# Designing a minibinder for a Chitinophaga sigma factor

The target is an ECF-subfamily RNA polymerase sigma-70 factor from Chitinophaga.

Target sequence: MPERELVALTLQGTLPAFRVIVERTEKLVIHIISGLVPGREDQEDLTQETFLKAFQHLRHFQFDAKLSTWIARIAYNTCVSHLRKKKIPLSYGNEVADMSTPDNGTDPFSQLTEKVVVEILQEAIDRLQPLHKTLITLFHQEALSITEISHITGLPEGTVKSYLYRARRDLRDFLLITYKNREAL

Starting binder: SEEKEYEEEREEYEKKAEESLEKAIKSSGKNQQRYALLAIIYKFGAYVVNDDDFLKDFLEFVKEVKKKIQ

The two are predicted to dock like this:
């Protein structure tokens, strides 16, 4: 069903149409919230709050972006507001990523598979600062454009590019330090 | 320009990925797996510089590495 039809039906009071909107956008919303806010209970509450706000404000959506991008912006702003209320500042990208060595529970040198590579990358991504992790997730895992990420976060496109470049460099440097330095001197 | 600097950085990491893959092919056992992983990490570093097809190209490279070290 086309996006415009789902929006029109929802605005007419056809609630099953909004459930389809939720199902189509939930993964992206959860990625944003889980990247920014710790704690499963808070993440679930913010997810529900995001969709309540999306439902309440749907009449203001003007189709000047994808509906998923518009809802993702609500999710991002909801997280920022939550963090401010808890007095947890969001990092703005000048901090060094956590460069500590990963736990030695998995030996990637015994069997190199696509699954192991994905796990190594995900572990490294999880060590990034929340904003950098969110930008990496949106650009590389959700395949959003720089323009879409700029719309979601309110950051200028040049700033999004700069933060992504810095985050990717930190990720690369972490991986090289972790796996190159495990070779004996 | 900045775009040329990014492209030079990408080429540097692509060369390092190729060198590591060659070492993996010539190695065996745990050393082969180490060089293969290093090739993959260097290739990831090449994609650090603005690759819109990152996920597809990266996974294709992982498959290529696995095939070459069989």
């Amino acid at each position: 069903m086309p996006e415009r039809e789902l929006v029109a039906l929802t605005l007419q009071g056809t609630l099953p149409a909004f459930r389809v909107i939720v199902e189509r956008t939930e993964k992206l919303v959860i990625h944003i919230i889980s990247g920014l806010v710790p704690g499963r209970e808070d993440q679930e509450d913010l997810t529900q709050e995001t969709f309540l706000k999306a439902f309440q404000h749907l009449r203001h959506f003007q189709f000047d972006a994808k509906l998923s991008t518009w809802i993702a912006r609500i999710a991002y702003n909801t997280c920022v507001s939550h963090l401010r209320k808890k007095k947890i500042p969001l990092s703005y990208g000048n901090e060094v990523a956590d460069m500590s060595t990963p736990d030695n529970g998995t030996d990637p040198f015994s069997q190199l598979t696509e699954k192991v590579v994905v796990e190594i990358l995900q572990e490294a991504i999880d060590r990034l600062q929340p904003l950098h992790k969110t930008l990496i997730t949106l650009f590389h895992q959700e395949a959003l454009s720089i323009t879409e990420i700029s719309h979601i976060t309110g950051l200028p496109e040049g700033t999004v590019k700069s933060y992504l470049y810095r985050a990717r460099r930190d990720l690369r440097d972490f991986l090289l330090i972790t796996y190159k330095n495990r070779e004996a001197l | 320009s900045e775009e040329k600097e990014y492209e030079e950085e990408r080429e540097e990491y692509e060369k390092k990925a190729e060198e590591s893959l060659e070492k993996a092919i010539k190695s065996s056992g745990k050393n082969q797996q180490r060089y293969a992983l290093l090739a993959i990490i260097y290739k990831f570093g090449a994609y650090v510089v603005n690759d819109d097809d990152f996920l597809k190209d990266f996974l294709e490279f992982v498959k290529e590495v696995k095939k070459k070290i069989q």

Every structure and outcome here is predicted, and none comes from a measurement.

## 1. Leu37Lys + Val62Ala

How does Leu37Lys + Val62Ala affect binding?

Result: Negatively, the prediction says. In the binder's second helix, Leu37 rests against target Pro108, Phe109, Leu112, Ile120 and Tyr179. Lysine hydrogen-bonds to the target's loop but leaves Phe109 and Ile120, plausibly a poor trade in a greasy patch. In the third helix, the smaller Ala62 loses target Glu114.

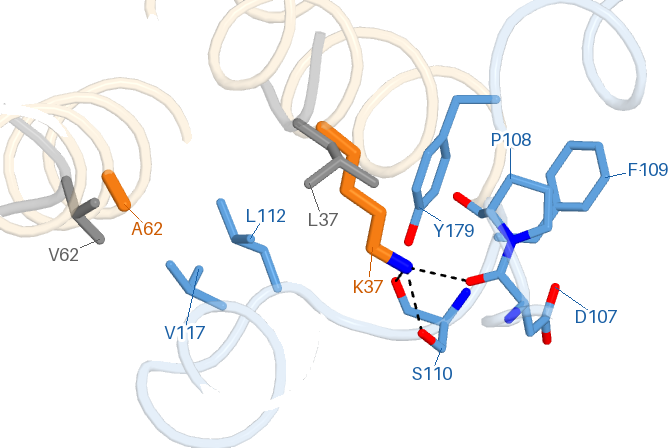
Leu37Lys + Val62Ala, with old side chains gray, new ones orange, and target residues including Phe109, Leu112 and Val117 blue. Each close-up shows one of several predicted models, with close polar atoms joined by dashes; the text follows the consensus of the predictions, so the two can differ.

## 2. Gln33Lys + Ile41Met + Phe58Tyr

Would these edits compromise the binder's hold?

Result: Yes, severely, by prediction. No reliable pose emerges. In the baseline, Gln33 hydrogen-bonds to the backbone of target Leu112, while Ile41 and Phe58 cover hydrophobic surface. Any of the edits could be responsible.

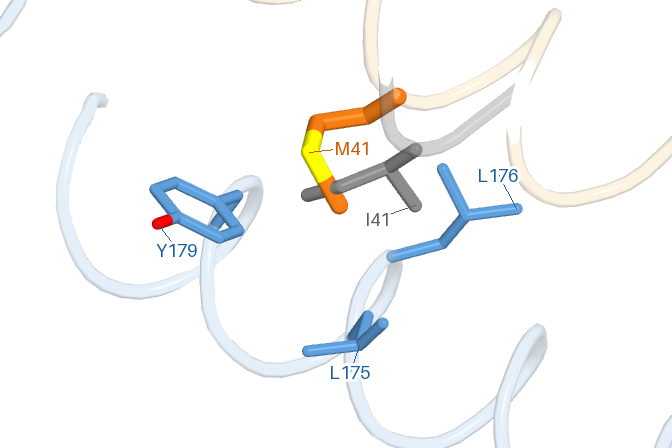
Ile41Met beside target Leu175, Leu176 and Tyr179.

## 3. Lys16Glu + Val62Thr

Where does this pair belong: stronger binder, weaker binder or no change?

Result: A stronger predicted binder, and the new baseline. Position 16, in the first helix, has no steady target contact either way. Thr62 keeps valine's contacts with target Glu114 and Val117, and its hydroxyl may suit that partly polar spot. Binder Leu38, Asp52 and Leu59 also gain contacts, but neither edit can claim sole credit.

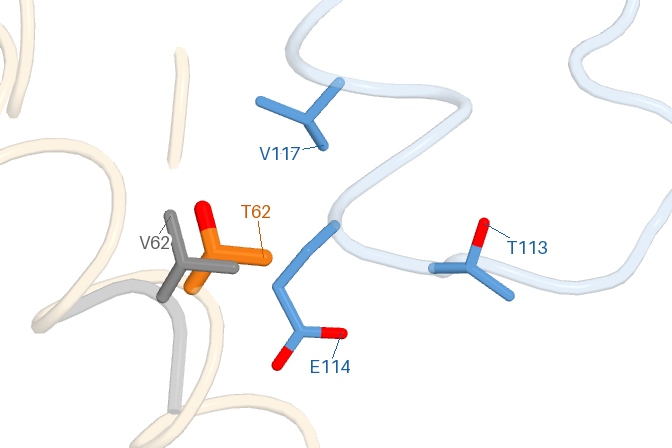
Val62Thr beside target Thr113, Glu114 and Val117.

## 4. Ile41Leu + Leu55Ile

What is the effect of these swaps on binding?

Result: Neutral, as modelled, so the baseline stays. Leu41 keeps target Leu175 and Tyr179 but drops Leu176. In the third helix, Ile55 meets target Leu121 and His140 as leucine does. Preserving size and hydrophobicity seems tolerable here.

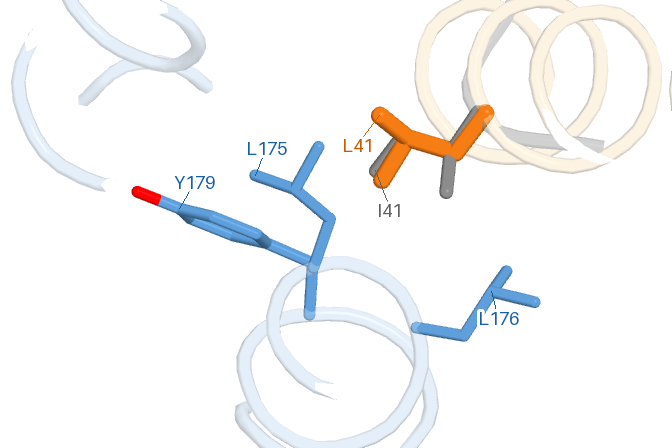
Ile41Leu beside target Leu175, Leu176 and Tyr179.

## 5. Ile40Val + Val49Leu + Asp53Asn

Is this variant likely to loosen the hold?

Result: Unlikely; the predicted hold tightens, and all three edits join the baseline. In the binder's loop, Val49 only grazes target Tyr165. The longer leucine lies against target Tyr165, Arg168 and Arg169, with a backbone hydrogen bond to Arg168. That reach may explain the gain, since Val40 withdraws from target Leu112 and Val117, and position 53 has no lasting contact.

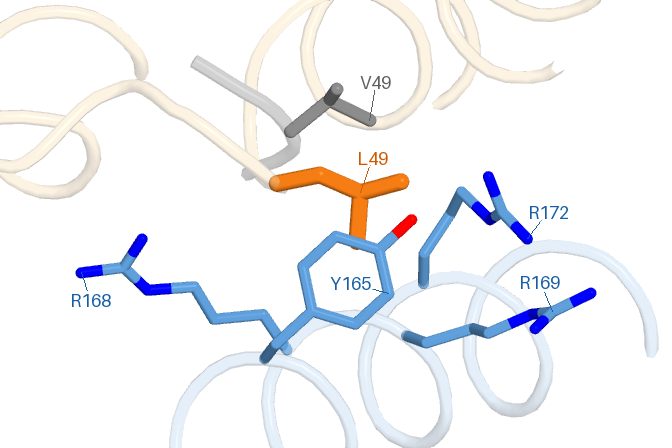
Val49Leu beside target Tyr165, Arg168 and Arg169.

## 6. Leu49Ile + Asp52Phe

Stronger, weaker or unchanged with these loop edits?

Result: Weaker, by prediction. Isoleucine, branching nearer the backbone, loses Leu49's packing and its hydrogen bond to target Arg168. Phe52 still touches target Phe139 but lacks aspartate's backbone hydrogen bond to His140 and salt bridge to Arg168. The loop probably sits less securely.

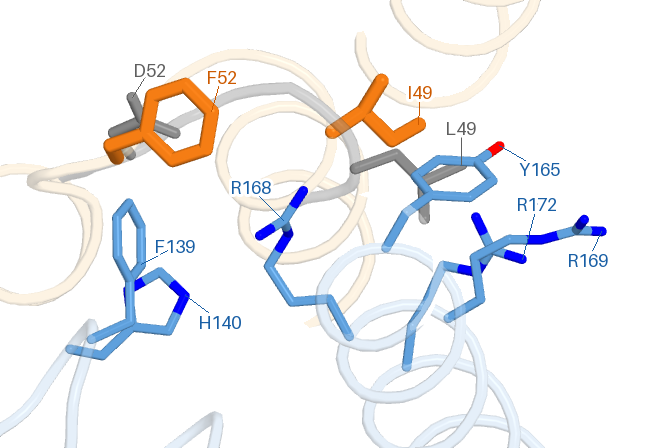
Leu49Ile + Asp52Phe near target Phe139, His140, Tyr165 and Arg168.

## 7. Leu38Phe + Asp51Glu

Which word describes this pair's effect on binding?

Result: Negative, as computed. In the second helix, Phe38 exchanges target Lys180 for Phe109 and Glu183, while loop position 51 stays peripheral. Binder Leu37 loses target Leu112, and binder Leu49 loses target Arg168, suggesting that better contacts are disturbed.

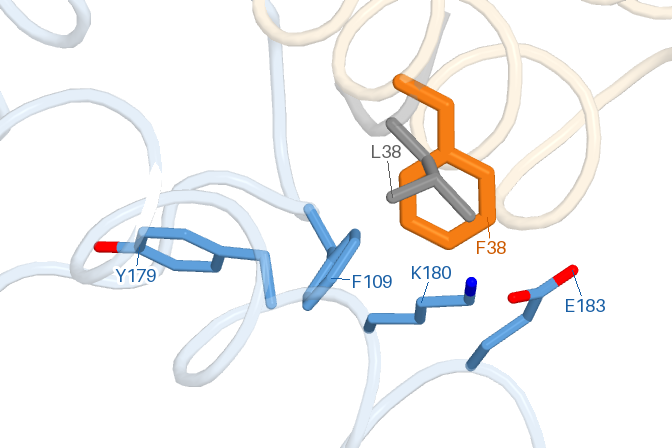
Leu38Phe near target Phe109, Lys180 and Glu183.

## 8. Ile41Tyr + Thr62Met

Would these larger side chains compromise the hold?

Result: Yes, the predicted hold is far weaker. Tyr41 loses target Leu175, and Met62 loses target Glu114. The binder shifts, and its Gln33 gives up the hydrogen bond to target Leu112. The added bulk may keep the helices from seating as before.

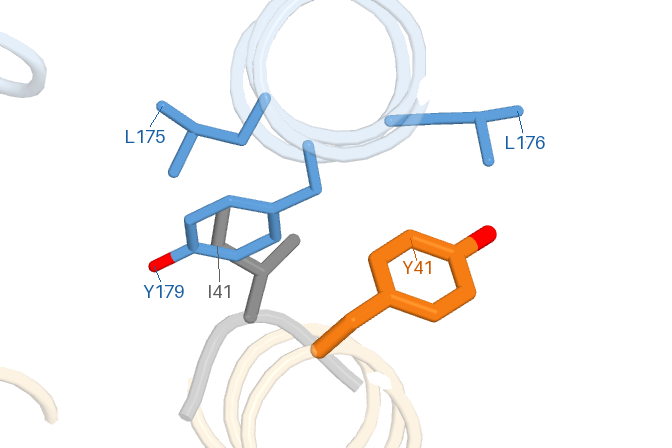
Ile41Tyr beside target Leu175, Leu176 and Tyr179.

## 9. Glu9Lys + Thr62Val

Is this a stronger binder, a weaker one or neither?

Result: A weaker one, as modelled. In the first helix, Glu9 forms a salt bridge with target Arg172. Lysine, positive like arginine, finds no steady partner. Restoring Val62 removes threonine's contact with target Leu112, and binder Leu49 loses target Arg168 and Arg169. Both edits may contribute.

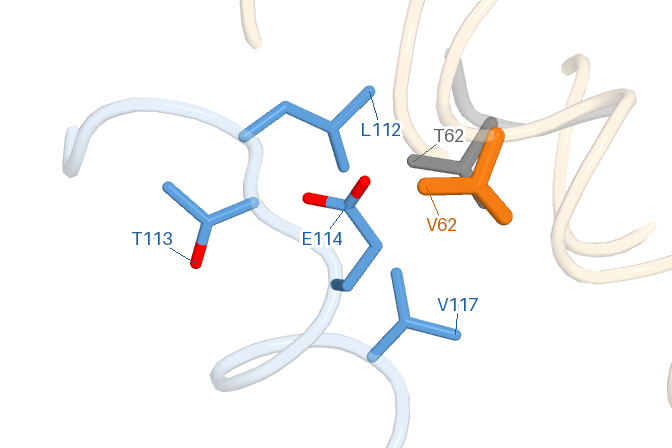
Thr62Val beside target Leu112, Glu114 and Val117.

## 10. Asp52Glu + Leu55Glu

What is the effect of these glutamates on binding?

Result: Positive, by prediction, and both enter the baseline. Glu55 still lies against target Leu121, giving up His140 but adding a hydrogen bond to Gln141. Its carbon stem and polar tip may suit this mixed surface. Glu52 retains target Phe139 and the backbone hydrogen bond to His140. The salt bridge to target Arg168 disappears, so it seems dispensable here.

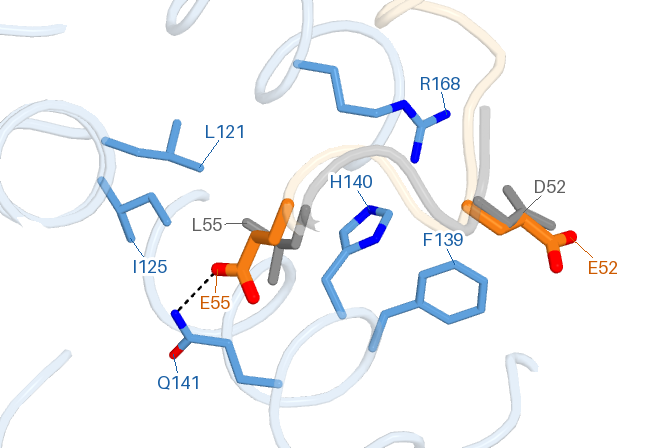
Asp52Glu + Leu55Glu near target Leu121, Phe139, His140 and Gln141.

## 11. Glu9Leu + Tyr42Val + Val65Phe

Does this combination put the hold at risk?

Result: Yes, predicted binding falls sharply, with no dependable pose. Leucine cannot reproduce Glu9's salt bridge, and valine may fall short of target Leu176, which Tyr42 touches. Phe65 adds bulk where the third helix merely brushes target Leu112. Their separate effects are unknown.

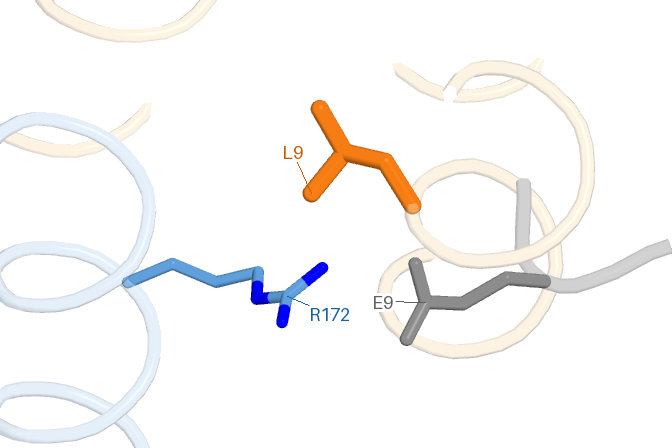
Glu9Leu near target Arg172, with the variant laid onto the baseline's pose.

## 12. Leu37Asn + Glu52Thr

Which bin fits this pair: stronger, weaker or no change?

Result: Much weaker, as computed, and the binder cannot be placed with confidence. Asparagine offers a polar amide to the hydrophobic patch that Leu37 covers, a likely mismatch. Thr52 may also disturb the loop's contacts with target Phe139 and His140.

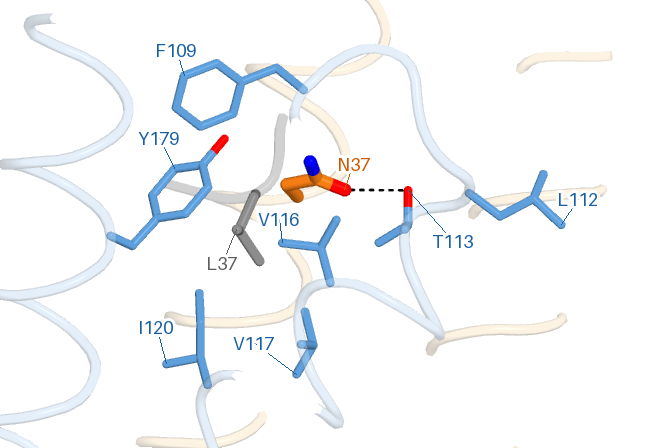
Leu37Asn near target Phe109, Leu112, Ile120 and Tyr179.

## 13. Glu9Leu + Tyr13Phe + Leu37Val

How do these hydrophobic replacements affect binding?

Result: Very negatively, the prediction says. The shorter Val37 retains only target Leu112, losing Phe109, Ile120 and Tyr179. Leu9 forfeits the salt bridge, whereas Phe13 preserves tyrosine's packing against target Arg172 and Leu176. Positions 9 and 37 are thus the likelier causes.

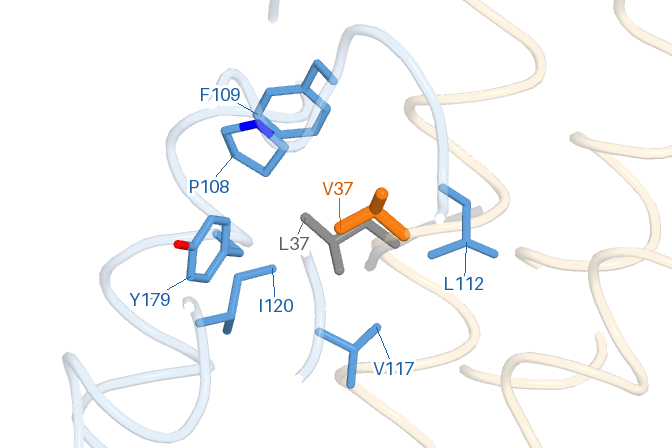
Leu37Val near target Phe109, Leu112, Ile120 and Tyr179.

## 14. Leu37Phe + Phe54Met

Would adding one ring and removing another loosen the hold?

Result: Yes, greatly, as modelled. Phe37 gains target Pro108, Gln111 and Val116 but leaves Tyr179. In the third helix, Phe54 nestles among target Leu121, Ile136, His140, Arg168 and Leu171, and methionine keeps only His140. Vacating that pocket is a plausible cause, though Phe37 may share the blame.

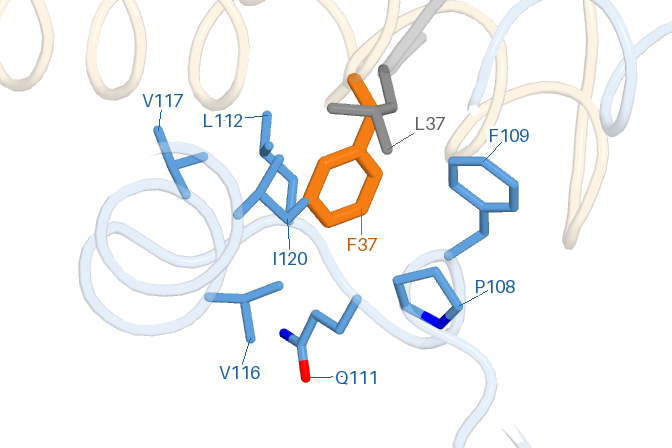
Leu37Phe near target Pro108, Phe109, Leu112 and Ile120.

## 15. Gln33Glu + Val48Ala + Phe54Lys

Does this variant bind more strongly, more weakly or the same?

Result: Far more weakly, by prediction, with no trustworthy pose to inspect. Lys54 would bring charge into a largely hydrophobic pocket. Ala48 offers target Arg168 and Arg172 less surface than valine does, and Glu33 lacks the amide that probably bonds to target Leu112.

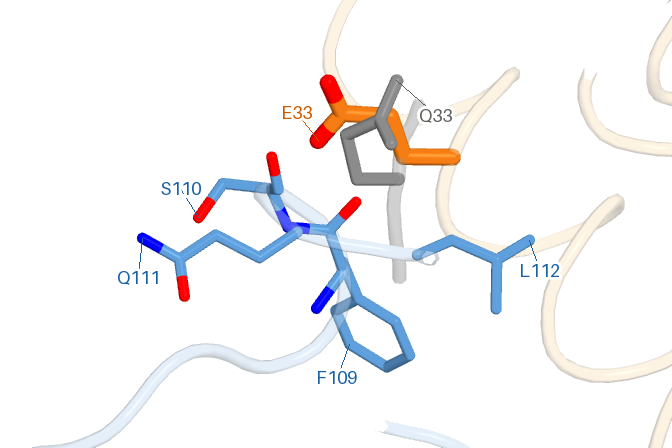
Gln33Glu near target Phe109, Ser110, Gln111 and Leu112.

## 16. Tyr6Asp + Glu22Asp + Phe54Leu

What effect should these edits have on binding?

Result: A strongly negative one is predicted, and the pose is uncertain. In the baseline's first helix, Tyr6 only skims target Tyr165, and Glu22 has no stable contact. Suspicion therefore falls on Leu54, which may not fill the ring's space, although the edit is not tested alone.

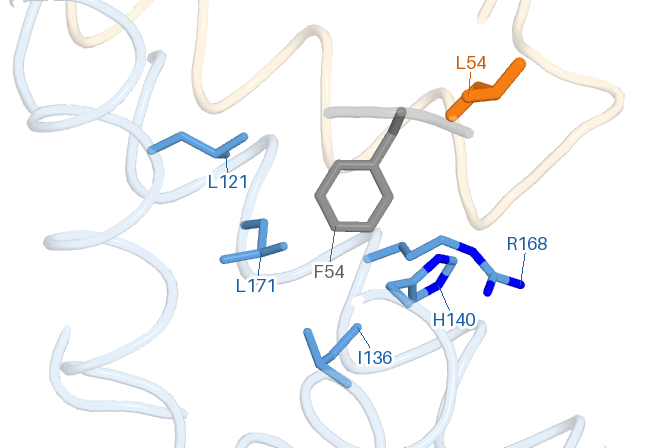
Phe54Leu near target Leu121, Ile136, His140 and Leu171, with the variant laid onto the baseline's pose.

## 17. Arg34Leu + Asp51Ala

Would removing these charges compromise the hold?

Result: Yes, the predicted hold weakens. In the second helix, Leu34 touches target Phe109 as arginine does, and position 51 remains marginal, so the direct contacts explain little. Elsewhere, binder Phe44 loses target Leu121, and binder Glu55 loses its hydrogen bond to target Gln141.

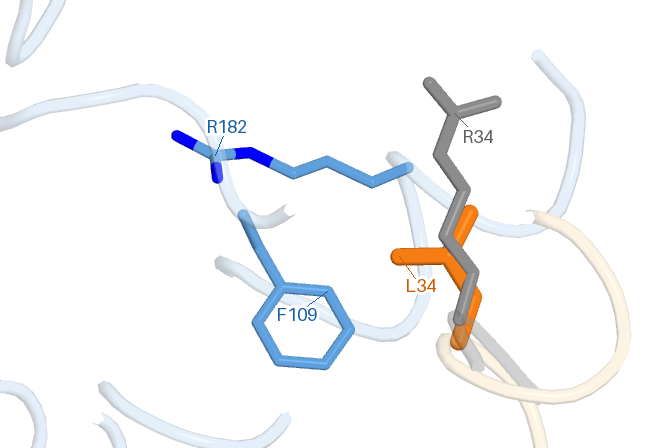
Arg34Leu near target Phe109 and Arg182.

## What this target wants

The best design is variant 10, predicted to bind far better than the start. It carries Lys16Glu + Ile40Val + Val49Leu + Asp52Glu + Asp53Asn + Leu55Glu + Val62Thr.

Final binder: SEEKEYEEEREEYEKEAEESLEKAIKSSGKNQQRYALLAVIYKFGAYVLNDENFEKDFLEFTKEVKKKIQ

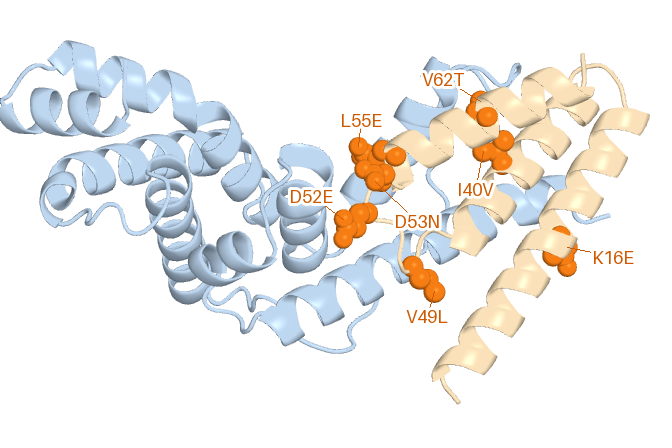
The final complex, with the target pale blue, the binder pale orange and the changed side chains as orange spheres.

Because edits always come in groups, preferences at single positions are inferences. The predictions favor a closely fitted hydrophobic center: binder Leu37 against target Phe109, Leu112, Ile120 and Tyr179, isoleucine or leucine at 41 against target Leu175, and Phe54 in the pocket by target Ile136 and Leu171. Binder Phe44 and Phe58 cover target Leu121.

Around that center, they favor matched polar partners: binder Glu9 with target Arg172, Gln33 with the backbone of target Leu112, and Glu55 with target Gln141, plus a compact threonine at 62. In the binder's loop, they favor Val48, Leu49 and Glu52, which combine packing with backbone hydrogen bonds to target Arg168 or His140.

They argue against polar, smaller or aromatic replacements for binder Leu37, removing the ring at 54, adding bulk at 41 and 62 together, branching near the backbone at 49, and giving up the negative charge at 9.